The starting design is a 116-residue nanobody, modelled against the phage tail assembly chaperone of Ligilactobacillus acidipiscis.

Target sequence: MKIKVEQFKKTPFEVKASNKNVTAAYELQLNFAKVSQKMEQEDIDPMDIMQLNLDTTNHVIQFVCDILKLNDKQKDILEDMETQETTELATRISMRLMGMSEAEIASANEDKNGEEESPKK

Starting nanobody: EVQLVESGGGQVETGGSLRLSCQASGSTLRPLLRAWFRQRPGKEREFVATIRSLSGKTTYGSSVKGRFTISRDNAKSTVYLQMNSLKPEDTAVYYCYAVFPGFSSWGQGTQVTVSS

In silico complex, binder last:
Amino acid sequence: MKIKVEQFKKTPFEVKASNKNVTAAYELQLNFAKVSQKMEQEDIDPMDIMQLNLDTTNHVIQFVCDILKLNDKQKDILEDMETQETTELATRISMRLMGMSEAEIASANEDKNGEEESPKK
Amino acid sequence: EVQLVESGGGQVETGGSLRLSCQASGSTLRPLLRAWFRQRPGKEREFVATIRSLSGKTTYGSSVKGRFTISRDNAKSTVYLQMNSLKPEDTAVYYCYAVFPGFSSWGQGTQVTVSS
Repeated sequence: MKIKVEQFKKTPFEVKASNKNVTAAYELQLNFAKVSQKMEQEDIDPMDIMQLNLDTTNHVIQFVCDILKLNDKQKDILEDMETQETTELATRISMRLMGMSEAEIASANEDKNGEEESPKK
Repeated sequence: EVQLVESGGGQVETGGSLRLSCQASGSTLRPLLRAWFRQRPGKEREFVATIRSLSGKTTYGSSVKGRFTISRDNAKSTVYLQMNSLKPEDTAVYYCYAVFPGFSSWGQGTQVTVSS
């Protein structure tokens, strides 16, 4: 499949939906789900949040490096990206590996701000 | 770049009410958790309230429980803090806070002043 990441180069990356790459995509999404579950705990403290953010950032960076097979220059670009950008990139790549199209991903992103209702007390 | 913008601060008399708002923008990621903290003069920043993204479950600091209510409007990417029965010791800068996968963000803060 072709994945365009203009931060690294103008031409798309060629990414194989191999068992290794698809497994890595599922592992990333499972890690996000585990982090989300930990945030549901009543007694989460700031140190736990810092540790989860550190672990997630390291996982995200490694995932992008491994899937896109970044060269040293592209790794330097990645290290200089804002964490938000890097997480959003990794999320898009993982969704593509799991079978979503760029159009399906864009549609899902448009709905995030409006989808969840909270019960009020 | 994600931005959290607080509003609704101001001056109010003891026993009064205020509603703070915090709108999030600038990210395609959904927050895992939204919260309010405050910093009273000369004190460390302290926890006020939180709302969890998936369950909607809320938790409050002991000094505000029963008087303050956190809620959200996901259509507007906004969380609220309804503050009732305000006391002079509630005078502080109130900060909203959000946790995302891999990073956290703070708002600029909004001043709440409760007069006698």

Numbering is sequential along each chain and follows no antibody scheme. Both the structures and the binding changes come from computation, and none has been measured.

The nanobody lays its three binding loops across a mostly helical surface. CDR1 lies along the target's Q84, T87 and E88 and reaches over to S36 and M39. CDR2 meets the acidic end of a target helix, around E40 and E42. CDR3 combines nonpolar contacts to target F32, M39 and I49 with hydrogen bonds to N53, T57 and T87. Each mutant is made from the best design so far, the incumbent, and all mutations are in the nanobody.

The first mutant combines S27P, S55D and S104G, and is predicted to destabilize the complex. In the incumbent, S27 hydrogen-bonds to target Q84 and E88, S55 to target E40, and S104 to target N53. All three hydroxyls disappear, and the aspartate would put one acid beside another. The mutant cannot be placed reliably on the target, so these explanations are inferred from the old contacts. The starting design stays.

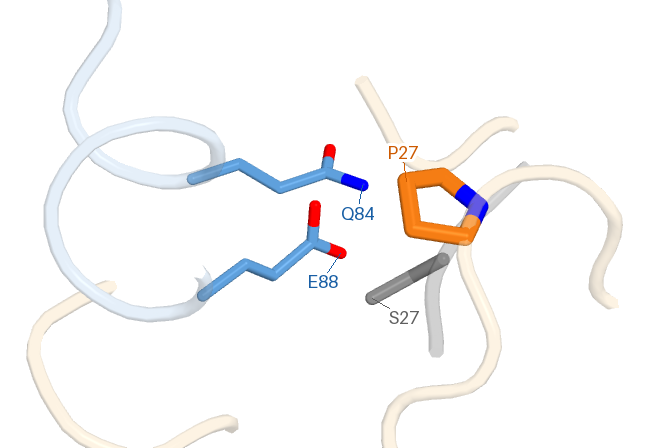
S27P laid onto the incumbent's pose, with the old side chain in gray, the new one in orange, and target Q84 and E88 in blue. Here and below, any dashes link polar atoms that lie close in one sampled model; only those that persist from model to model count as bonds in the text.

Versus the incumbent, L32K with K57R is predicted to bind worse. L32 rests against target S36 and M39, while K57 forms a salt bridge with target E42. The new pose is uncertain. Arginine preserves the charge at 57, so my suspicion falls on putting a charged lysine against methionine, though the pair doesn't separate the two. Neither is kept.

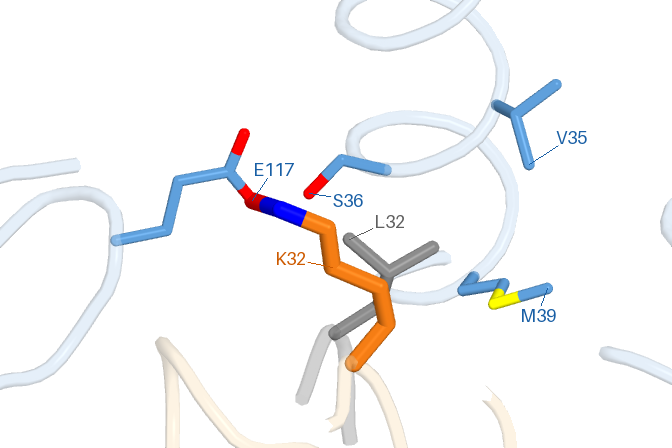
L32K beside target V35, S36 and M39.

Applied to the incumbent, S27R, R52E and F103S disfavor binding in the model. No dependable pose emerges, but the old contacts suggest why. R52 lies against target E40 and hydrogen-bonds to the backbone of Q41 and E42, an acidic neighborhood likely to repel glutamate. A serine at 103 could hardly reproduce phenylalanine's packing on target T83 and Q84, and S27's hydrogen bonds are at risk too. The set is dropped.

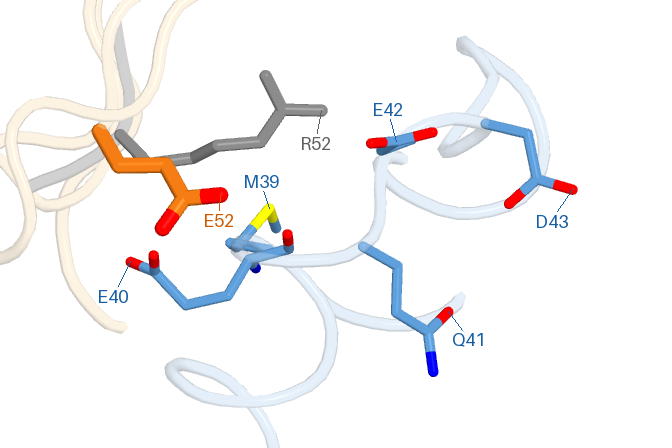
R52E overlaid on the incumbent's pose, with target M39 through D43.

If I had to sum up the prediction for R30K with Y97L in a word, it'd be neutral. R30 only grazes target K112 and E116, and Y97 only grazes target I49. Neither replacement holds a steady contact, and the nanobody's V99 loses its packing on I49. Both mutated positions seem peripheral here, and the incumbent stays.

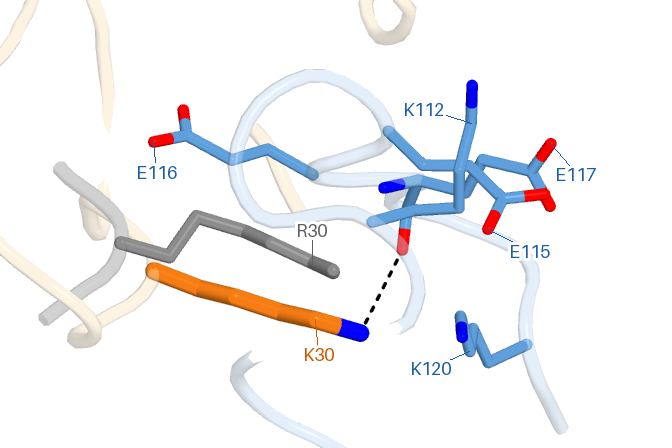
R30K near target K112, E115 and E116.

The computed outcome of S53R, L54D and G102H is a less stable complex. S53 brushes target E40, while L54 packs against it and makes a backbone hydrogen bond, so aspartate at 54 risks repulsion. G102's backbone bonds to target T57, where a histidine ring may not fit. With no trustworthy pose these remain guesses, and the mutations are discarded.

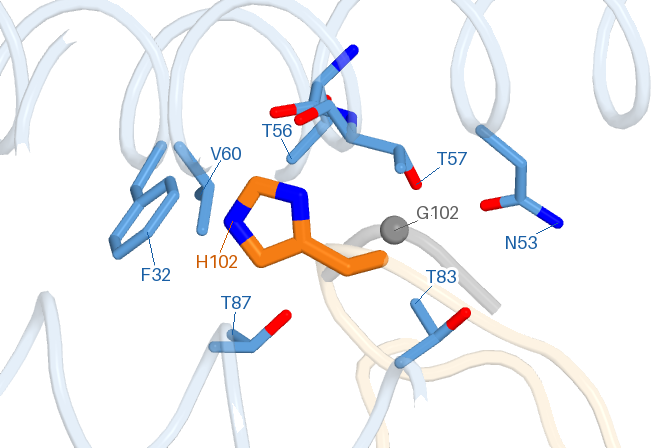
G102H placed on the incumbent's pose, among target N53, T56, T57 and T87.

Against the incumbent, S27D, L32R and R52W are expected to bind worse. The mutant's placement is unresolved, and each change has a plausible cost. D27 would face the like-charged target E88, R32 would bring a charge against target M39, and W52 would give up arginine's flexible reach to the target backbone. None carries forward.

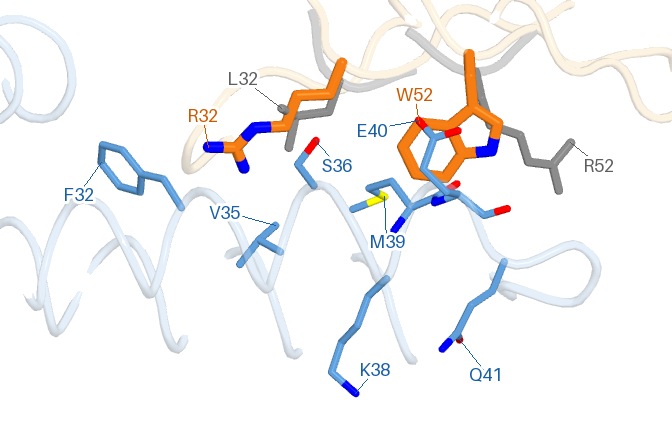
L32R and R52W superimposed on the incumbent's pose, with target S36, M39, E40 and Q41.

Applying G26Y and P101T is predicted to disfavor binding. G26 makes a backbone hydrogen bond to target Q84, while P101 touches target F32 and bonds through its backbone to T87. Glycine permits unusual backbone angles and proline restricts them, so replacing both could reshape two loops, though there is no reliable pose to confirm it. Both are set aside.

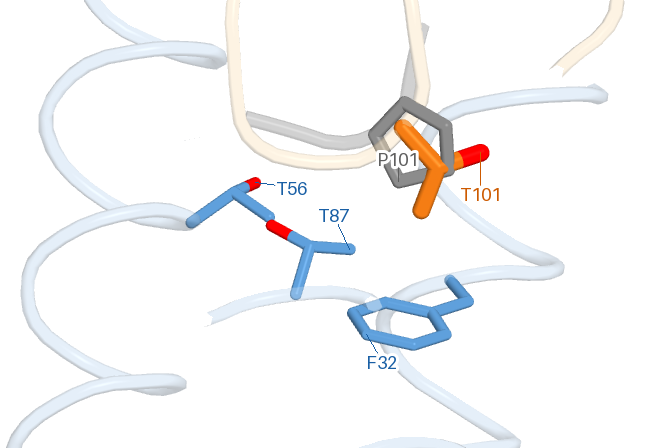
P101T with target F32, T56 and T87.

In a word, the forecast for P101G with F103I is worse. Glycine removes the ring that meets target F32 and probably loosens CDR3. Isoleucine replaces the flat aromatic face that lies against target T83 and Q84. The model cannot settle on a pose, and the starting design remains.

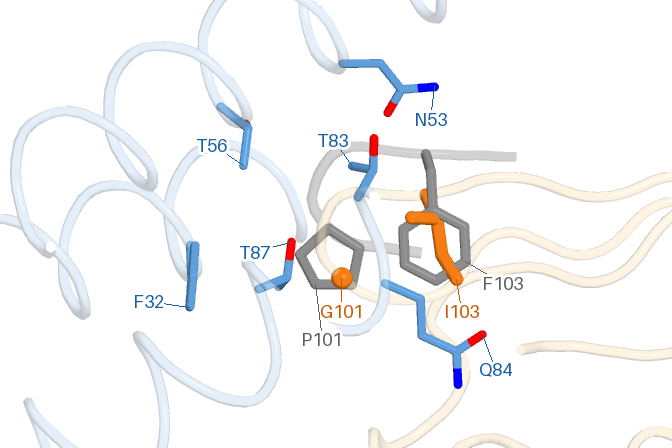
F103I and P101G laid onto the incumbent's pose, near target F32, T83, Q84 and T87.

Together, S53L and S55A destabilize the modelled complex. S53 scarcely reaches target E40, but S55 hydrogen-bonds to it through both backbone and side chain. Losing that hydroxyl while adding a greasy leucine may leave the acid poorly partnered, although the mutant's geometry is uncertain. The pair is dropped.

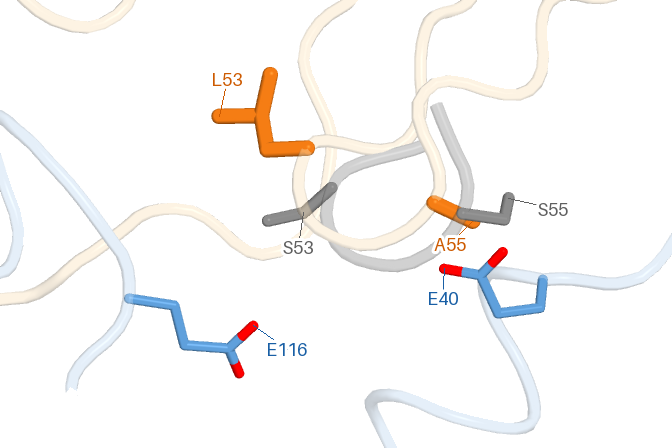
S55A and S53L with target E40 and E116.

Versus the incumbent, V99I alone is predicted to bind worse. V99 nestles against target M39 and I49. Isoleucine is also nonpolar and only one carbon larger, yet the mutant has no convincing pose. I infer that space is tight here, and valine stays.

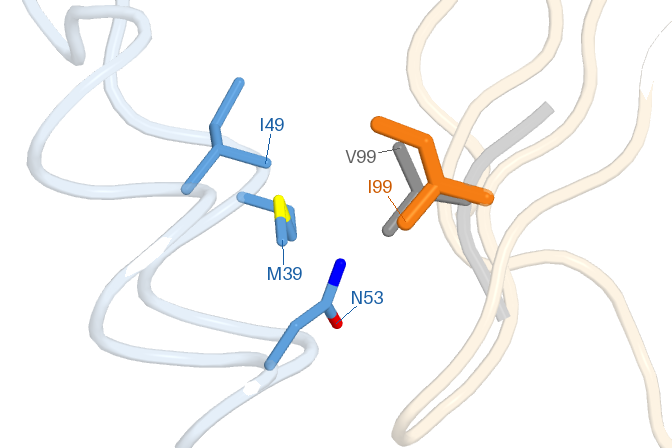
V99I beside target M39, I49 and N53.

Introduced together, G26H, R52N and F100S disfavor predicted binding. Asparagine may be too short to reach the target backbone at Q41 and E42, and histidine may disturb G26's backbone bond to target Q84. F100 only skims target N53, though it could support its own loop. The new contacts can't be read with confidence, and nothing is kept.

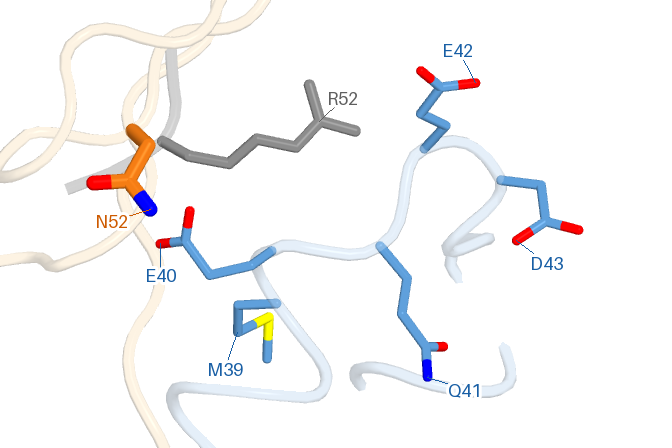
R52N overlaid on the incumbent's pose, alongside target M39 through D43.

My one-word summary of the prediction for S27K with S55Y is worse. Lysine near target E88 might sound attractive, but both serines already make short-range hydrogen bonds, S27 to target Q84 and E88 and S55 to target E40. Longer side chains may overshoot those partners, though no firm pose shows this. The incumbent holds.

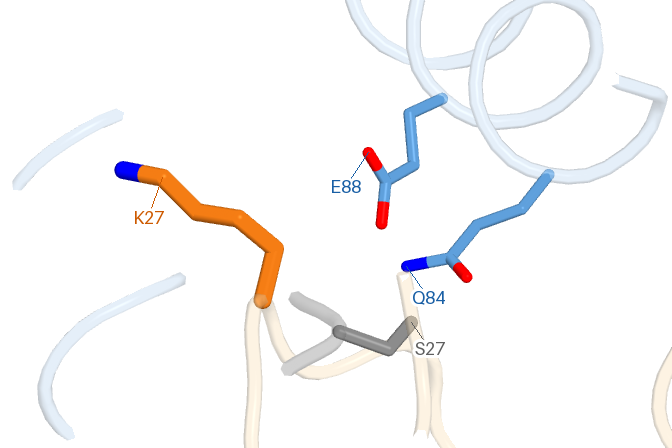
S27K placed on the incumbent's pose, with target Q84 and E88.

The predicted outcome of L54I with P101I is a far more stable complex. Where P101 packed only on target F32, I101 spreads across F32, V35 and T87, though the backbone bond to T87 goes. I54 keeps its backbone bond to target E40 but stops packing there. Elsewhere, nanobody L33 and T50 gain contact with target I44, and nanobody F37 with target P46, while T28 loses target N109. Fuller coverage of the nonpolar patch by I101 is a plausible explanation, but this pair alone cannot assign credit. The mutant becomes the incumbent.

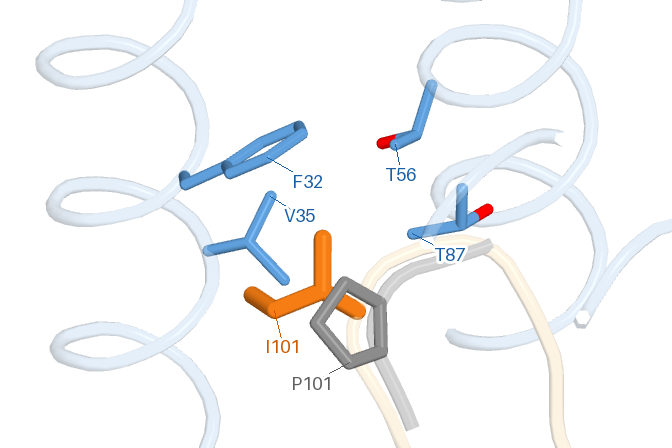
P101I among target F32, V35, T56 and T87.

Versus this new incumbent, R30K with G102A is predicted to bind worse. K30 turns a glancing contact into packing on target K112 and E116, with a salt bridge to the latter. A102 keeps the backbone bond to target T57 and adds packing on T56 and T87, while nanobody F100 gains a backbone bond to target N53. However, nanobody L32, L33 and F37 lose their respective contacts with target V35, I44 and P46. Those nonpolar losses may outweigh the local gains, and the mutant is rejected.

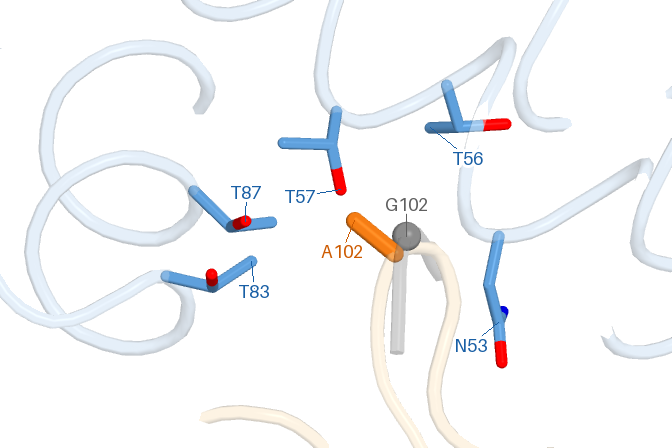
G102A with target T56, T57 and T87.

Applied to the incumbent, I101V strongly disfavors binding in the model. Valine still touches target F32 but no longer reaches V35 or T87, and a new contact between nanobody F103 and target T87 doesn't make up for it. This mutation isolates position 101 and suggests that isoleucine's extra carbon matters for spanning the patch. I101 stays.

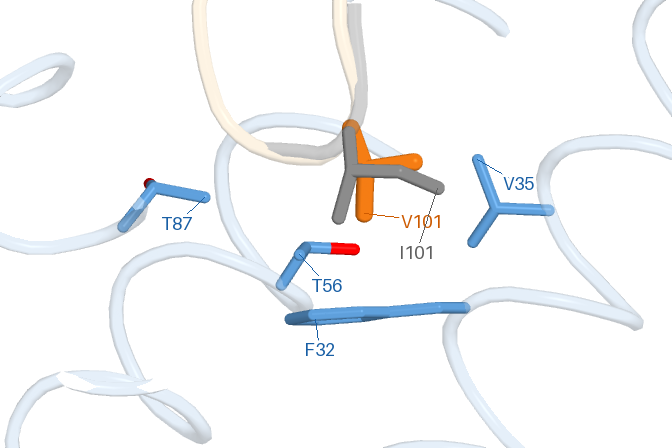
I101V facing target F32, V35, T56 and T87.

If I had to sum up the prediction for S27T, R30K and G102A in a word, it'd be better. In the incumbent, S27 only brushes target Q84, E88 and N113, whereas T27 hydrogen-bonds to E88. A102 again packs on target T56 and T87, but K30 now has no steady partner. Nanobody E1, V2 and F100 gain contacts with target E82, Q84 and N53 respectively. Meanwhile G26 and F103 lose backbone bonds, and I101 slips off target T87.

This mutant differs from the rejected R30K and G102A pair only by S27T, so threonine makes the difference in this setting. It retains the small hydroxyl side chain that the other replacements at 27 gave up, and its methyl may help orient it. All three mutations carry forward.

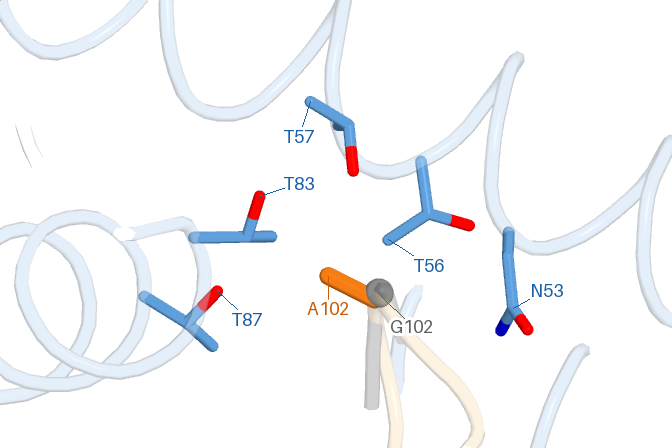
G102A in the triple mutant, with target N53, T56, T57 and T87.

R52K with F103L stabilizes the predicted complex. Like the incumbent's arginine, K52 hydrogen-bonds to the backbone of target M39, E40 and E42 and packs on E40, though it stops packing on M39. Lysine remains long and positive, unlike the glutamate, tryptophan and asparagine tried here, which probably suits this acidic helix end. L103 trades packing on target T83 and Q84 for a backbone bond to N53, as nanobody F100 and S104 lose theirs. I101 regains target T87. Either mutation could be responsible for the gain, and both are kept.

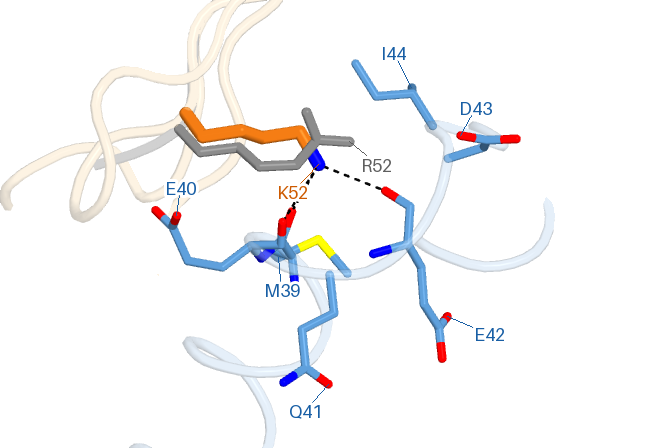
R52K alongside target M39 through I44.

Versus that incumbent, S104D is predicted to bind better. Aspartate preserves serine's hydrogen bond to target N53 and adds packing on I49, and nanobody G26 recovers its backbone bond to target Q84. In exchange, nanobody Y97 and V99 let go of I49, and F37 of target P46. A carboxylate is a good acceptor for asparagine's amide, which may explain why the trade pays. The mutation is kept.

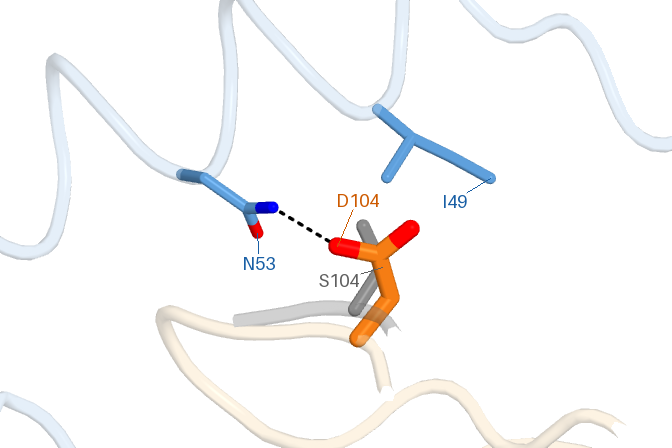
S104D with target I49 and N53.

The best design therefore carries S27T, R30K, R52K, L54I, P101I, G102A, F103L and S104D. It is predicted to bind far better than the start, with a confidently modelled interface.

Final sequence: EVQLVESGGGQVETGGSLRLSCQASGTTLKPLLRAWFRQRPGKEREFVATIKSISGKTTYGSSVKGRFTISRDNAKSTVYLQMNSLKPEDTAVYYCYAVFIALDSWGQGTQVTVSS

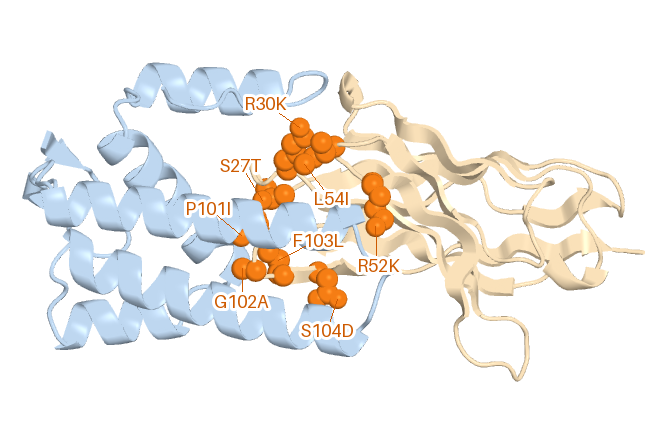
The whole final complex, with the target in pale blue, the nanobody in pale orange, and side chains that differ from the start as orange spheres.

So what does this target want? The predictions most clearly favor isoleucine at binder position 101, spanning target F32, V35 and T87. Around it they favor valine at 99 against target M39 and aspartate at 104 beside target N53. Alanine at 102 and leucine at 103 fit, though neither was tested alone.

In CDR1, the favored design has threonine at 27 bonding to target E88, with leucines at 29, 32 and 33 covering target T87, M39 and I44. In CDR2, it has a long, positive side chain at 52 reaching the target backbone, while positions 53 to 55 hold target E40 through backbone bonds and a serine hydroxyl.

The predictions argue directly against shortening 101 to valine or enlarging 99 to isoleucine. More tentatively, since these changes came in groups, they discourage acids facing target E40 or E88, positive charges at binder position 32, and bulky replacements at 26, 27, 55 and 102.